# Editing a minibinder against ribosomal protein uL23

The target is large ribosomal subunit protein uL23 from the Microgenomates group.

Target sequence: METSQILTRPIISEKSLNQAALGWYTFAVATQARKPEIKKAVEETFGVKVLAVKTMIVKGKKRRVGRRQRLITTSPWKKALVKLPTEQKIDLFEVKK

Starting binder: QESEKERLAKKAWRILKYLYKKSKGKREYQLGFAEEMLDIAEKLGNKKYMKEAEEAYEEALNQ

Folding the sequences together gives this model.
């Protein structure tokens, strides 16, 4: 699987930022992506070394949005946490001034 | 006075606004970031954040 097809987007939340302070960075990845593919994709995209990869499936949920209370239903998706060495960081999880 | 949890949520909000704007033209990315903004606004219980997140989500849907 191509590197560009593996990483979908960074996951930015209170929890993921807290985990980033501990060296764990969170991404949405292709559901079929395997840990070695995720490791390679992160290393190539950000120029970092990945020490460990954890994956899990996040269940979809329903939410009502807007004045019309439109019902949206999210599909299940794969979440990956990647561990970096303490001296390396991924800028997407930092706010630039 | 602001809790650590609230501080991190507001930091996440600022990052998401940046990423949402940078992903203009990429509907799937903007929808994902707007959904994360909705999560933060709901957790904070703030009407202004919620309105902004809902507008972002609807804007991405219409793209």
């Amino acid at each position: 699987m191509e590197t560009s097809q593996i990483l979908t987007r960074p996951i930015i939340s209170e929890k993921s930022l807290n985990q980033a302070a501990l060296g764990w960075y969170t991404f949405a990845v292709a559901t079929q992506a395997r840990k070695p593919e995720i490791k390679k994709a992160v290393e190539e995209t950000f120029g970092v070394k990945v020490l460990a990869v954890k994956t899990m499936i996040v269940k979809g949920k329903k939410r009502r949005v807007g004045r019309r209370q439109r019902l949206i239903t999210t599909s299940p998706w794969k979440k990956a946490l990647v561990k970096l060495p303490t001296e390396q960081k991924i800028d997407l999880f930092e706010v630039k001034k | 006075q602001e809790s650590e949890k609230e501080r991190l949520a507001k930091k996440a909000w600022r990052i998401l606004k940046y990423l949402y704007k940078k992903s203009k033209g990429k509907r799937e990315y903007q929808l994902g970031f707007a959904e994360e903004m909705l999560d933060i606004a709901e957790k904070l219980g703030n009407k202004k954040y919620m309105k902004e997140a809902e507008e972002a989500y609807e804007e991405a849907l219409n793209q």

All structures and binding outcomes here are computed predictions, not laboratory measurements.

## L to N at position 8, L to V at position 38

Binder L8 rests against target E14 and N18, and binder L38 against target R63. Is predicted binding increased, decreased or unchanged relative to the parent, the best design so far?

It is decreased. Binder N8 keeps only target E14, while V38 adds target V65. Lost leucine packing may be responsible, though the edits cannot be separated.

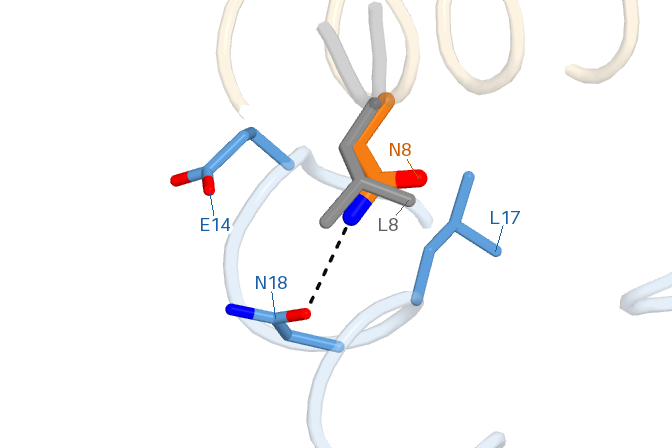
L to N at position 8 near target E14, L17 and N18, with the old side chain gray, the new one orange and target residues blue. In every panel, a dashed line is a polar contact in that particular model; the discussion ignores those that don't recur across predictions.

## E to R at position 36

Binder E36 forms a salt bridge with target R9, touches I11 and hydrogen-bonds to the I12 backbone. Is the variant predicted to bind more strongly or more weakly?

Neither: it is about on par, and the parent stays. The arginine loses those contacts and brings positive charge near target R9, so the contacts do not explain this tolerance.

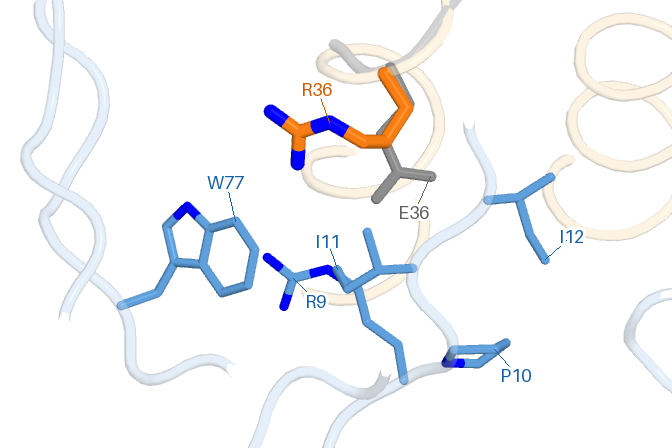
E to R at position 36 near target R9, P10, I11, I12 and W77.

## A to N at position 9, L to E at position 61

Binder A9 grazes target E14, and binder L61 grazes target R70. Is it true that these edits change predicted binding very little?

No, it improves, and this variant becomes the parent. Binder N9 hydrogen-bonds to target E14, and E61 forms a salt bridge with target R70. Giving these charged residues polar partners probably helps, though either edit could dominate.

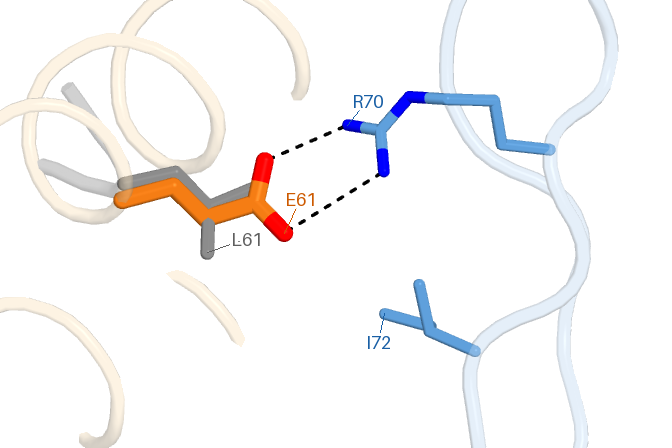
L to E at position 61 near target R70 and I72.

## L to E at position 16, Y to W at position 29

Binder L16 lies against target I12, and binder Y29 against target T8. How is the variant expected to bind?

More weakly than the parent. Both contacts persist and binder E16 adds a hydrogen bond to the target I12 backbone, but binder E36 loses target R9 and I11. A charge beside a nonpolar side chain may be costly.

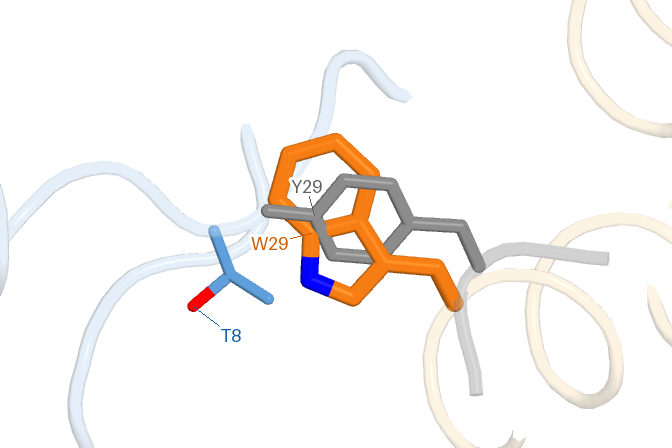
Y to W at position 29 near target T8.

## A to V at position 12, E to T at position 36

Binder A12 sits against target I12 and S13, while binder E36 engages target R9, I11 and I12. Does predicted binding rise, fall or hold?

It falls sharply. Binder V12 adds target L17, T36 only skims target I12, and nearby helix 1 residues lose hydrophobic contacts. Since position 36 tolerates arginine, crowding at position 12 is the likelier cause.

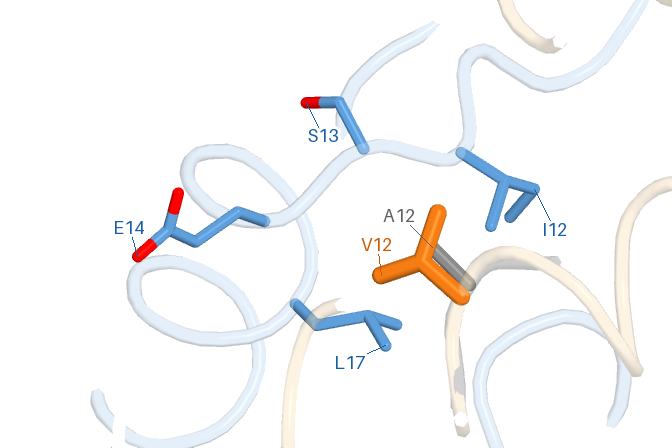
A to V at position 12 near target I12, S13, E14 and L17.

## K to E at position 43, E to R at position 58

Binder K43 only brushes target E14, as binder E58 does target V65, G66 and R70. Is this variant a stronger or weaker binder in the model?

Neither, and the parent is kept. The new residues make no lasting target contact, suggesting that these charges matter little in this parent.

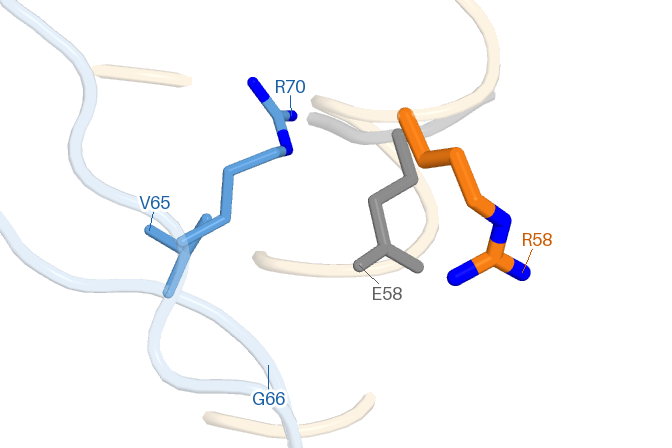
E to R at position 58 near target V65, G66 and R70.

## K to W at position 5, E to W at position 42

Binder K5 touches target E14, and binder E42 forms a salt bridge with target R63. Would it be fair to expect little change in binding?

No, predicted binding deteriorates. Binder W5 still touches target E14, but W42 finds no stable partner, and binder N9 loses its hydrogen bond. Bulky rings may suit these charged patches poorly.

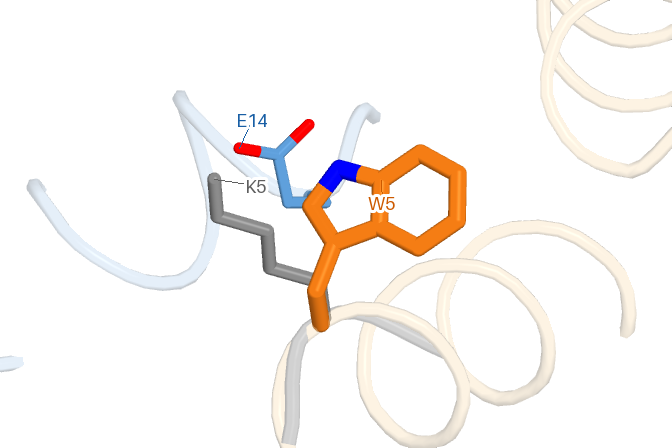
K to W at position 5 near target E14.

## A to L at position 12, E to N at position 54

Binder A12 meets target I12 and S13, while binder E54 touches target V65 and hydrogen-bonds to the G66 backbone. How does modelled binding compare with the parent's?

It is far weaker. Binder N54 keeps the backbone bond and adds another to target Q69. Binder L12 trades target I12 for E14 and L17, and neighbouring contacts vanish, suggesting that the larger side chain unseats helix 1.

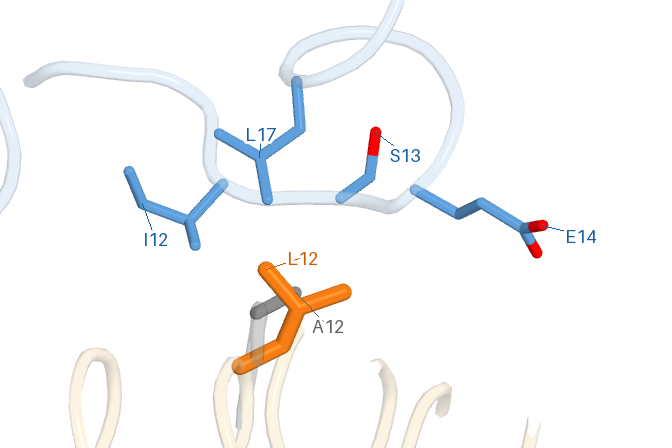
A to L at position 12 near target I12, S13, E14 and L17.

## A to L at position 12, E to R at position 61

Binder A12 contacts target I12 and S13, and binder E61 pairs with target R70. Is predicted binding increased, decreased or unchanged?

It is greatly decreased, and the model cannot place the binder reliably. Crowding at position 12 and repulsion from target R70 are both plausible, but remain guesses without a trustworthy structure.

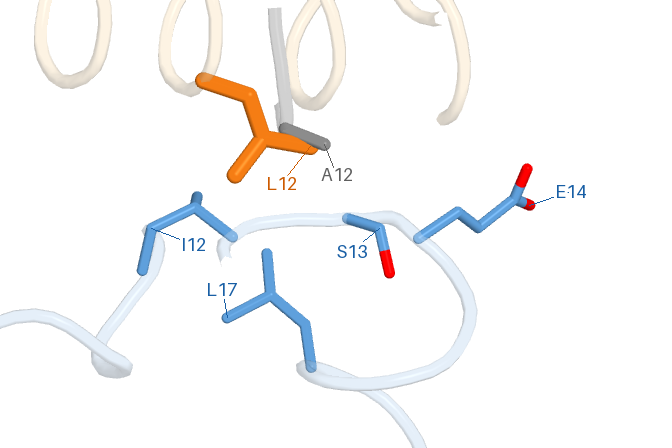
A to L at position 12 beside target I12, S13, E14 and L17.

## G to N at position 32

Binder G32 makes only glancing contact with target R9. Is the variant predicted to be stronger or weaker?

Weaker. The asparagine now leans on target R9, so the contacts offer no clear explanation. Perhaps glycine leaves room that the arginine needs.

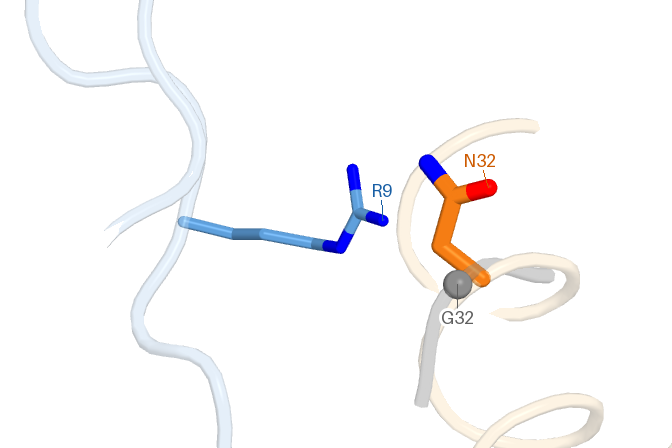
G to N at position 32 near target R9.

## Y to E at position 29

Binder Y29 rests on target T8. Is it true that this edit leaves predicted binding much the same?

No, it improves, and E29 is carried forward. The glutamate scarcely contacts target T8 and R9, so packing does not explain the gain. Attraction to the arginine's positive charge might.

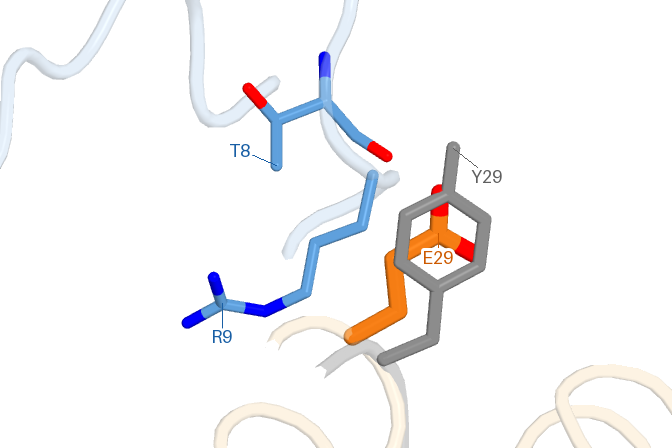
Y to E at position 29 near target T8 and R9.

## K to Y at position 11, E to Q at position 29

Binder K11 lies along target L17 and V95, and binder E29 skims target T8 and R9. How is this variant expected to bind?

Far more weakly than the parent, with no reliable bound structure. A rigid ring may fit position 11 badly, or the lost charge at position 29 may matter, but neither idea is tested alone.

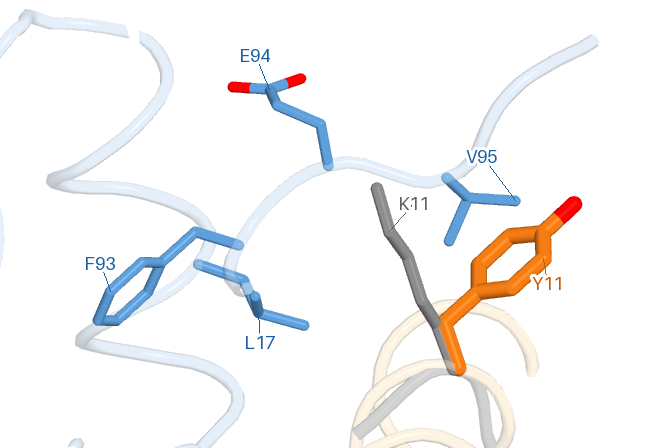
K to Y at position 11, laid onto the parent's pose, near target L17, F93, E94 and V95.

## K to R at position 11, L to Y at position 19

Binder K11 contacts target L17 and V95, and binder L19 contacts target I12. Does predicted binding rise, fall or hold?

It rises, and both edits enter the parent. Binder R11 keeps the lysine's partners, while Y19 spans target P10, I12 and L92 and hydrogen-bonds to the L92 backbone. A ring with a hydroxyl seems suited to this nonpolar patch with exposed backbone, though the arginine may share the credit.

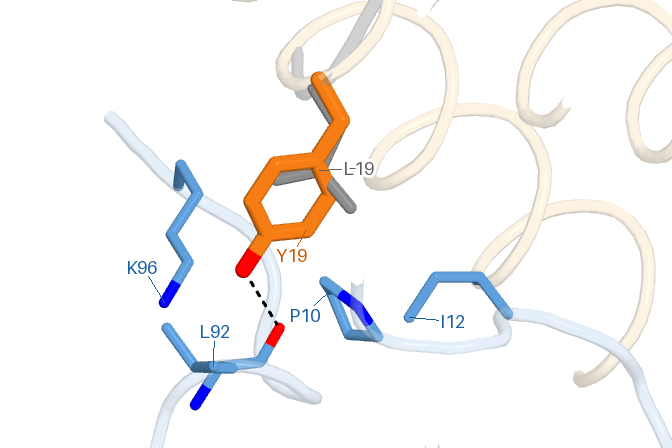
L to Y at position 19 near target P10, I12, L92 and K96.

## E to Y at position 29, K to L at position 43

In this parent, binder E29 touches target R9, and binder K43 forms a salt bridge with target E14. Is the variant stronger or weaker in the model?

Weaker. Binder Y29 only grazes target T8 and R9, and L43 makes no lasting contact. Undoing the earlier gain at position 29 probably contributes, as may the lost salt bridge.

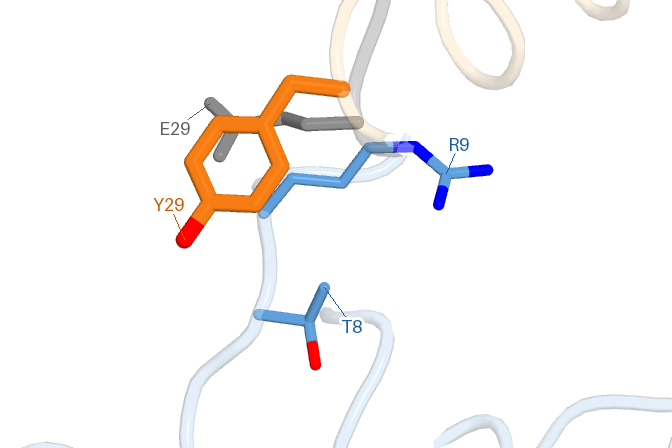
E to Y at position 29 near target T8 and R9.

## I to L at position 15, L to M at position 38

Binder I15 nestles against target I12, L17, E94 and V95, and binder L38 against target R63 and V65. Is it true that predicted binding changes very little?

Yes, and the parent stays. Binder L15 exchanges target L17 for F93, and M38 keeps both partners. Similarly sized nonpolar residues apparently serve about equally well.

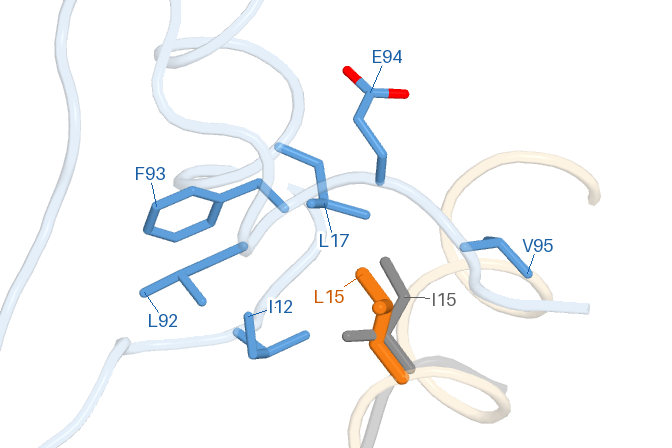
I to L at position 15 near target I12, L17, L92, F93, E94 and V95.

## E to I at position 42, E to Q at position 54

Binder E42 pairs with target R63, while binder E54 touches target V65 and G66 and bonds to the G66 backbone. How does modelled binding compare?

It roughly matches that of the parent, which is kept. Binder I42 gives up the salt bridge, while Q54 retains the backbone hydrogen bond. Neither negative charge appears essential.

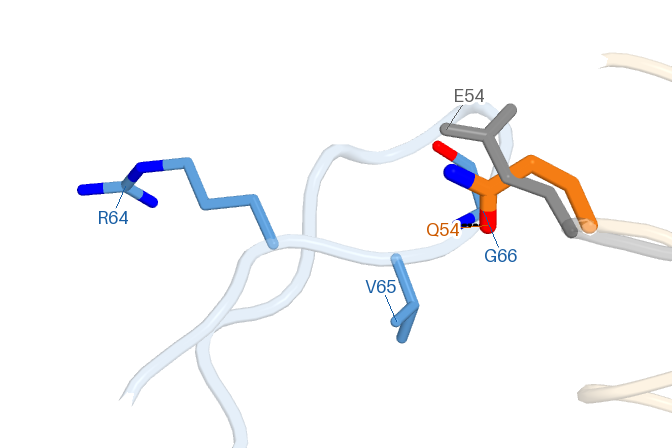
E to Q at position 54 near target R64, V65 and G66.

## W to F at position 13, E to Q at position 36

Binder W13 has no consistent target contact, while binder E36 engages target R9, I11 and I12. Is predicted binding increased, decreased or unchanged?

It is decreased. Binder F13 stays clear of the target, while Q36 bonds to the target P10 and I12 backbone but loses the salt bridge. Arginine loses that bridge without clear cost, so the contacts leave this result unexplained.

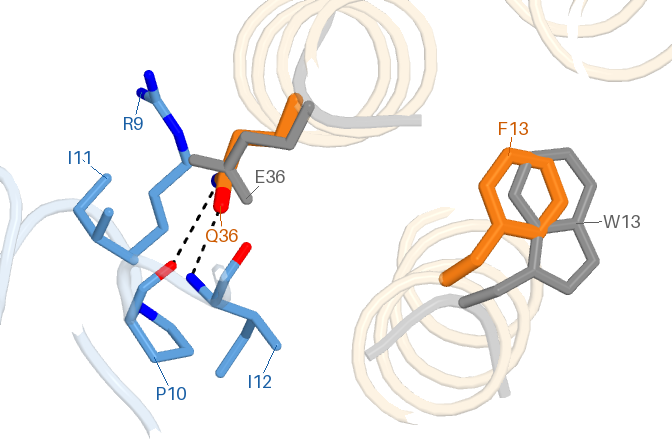
E to Q at position 36, made with W to F at position 13, near target R9, P10, I11 and I12.

## What the predictions favor

The best design carries N9, R11, Y19, E29 and E61, and is predicted to bind far better than the start, with a confidently modelled interface.

Final binder: QESEKERLNKRAWRILKYYYKKSKGKREEQLGFAEEMLDIAEKLGNKKYMKEAEEAYEEAENQ

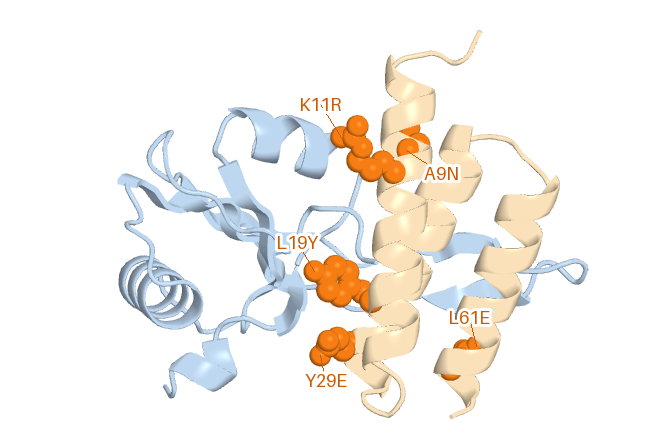
The final complex, with the target pale blue, the binder pale orange and side chains that differ from the start as orange spheres.

On binder helix 1, the predictions favor nonpolar packing around target I12, L17 and V95: isoleucine or leucine at position 15, leucine at 16, tyrosine at 19, and a long, flexible arginine or lysine at 11. Position 12 appears to need a small residue, since every variant enlarging its alanine fares far worse, albeit alongside another edit.

Elsewhere they favor polar partners for the target's charges: binder N9 for target E14, E29 near target R9, and E61 for target R70. Binder D39 also pairs with target K61 and R63, but is never varied. Position 38 accepts leucine or methionine, and the negative charges at 42, 54 and 58 seem dispensable.

The changes to avoid are added bulk at position 12 and asparagine in place of G32. More tentatively, the predictions also disfavor polar residues at 8 and 16 and aromatic rings at 5, 11, 29 and 42.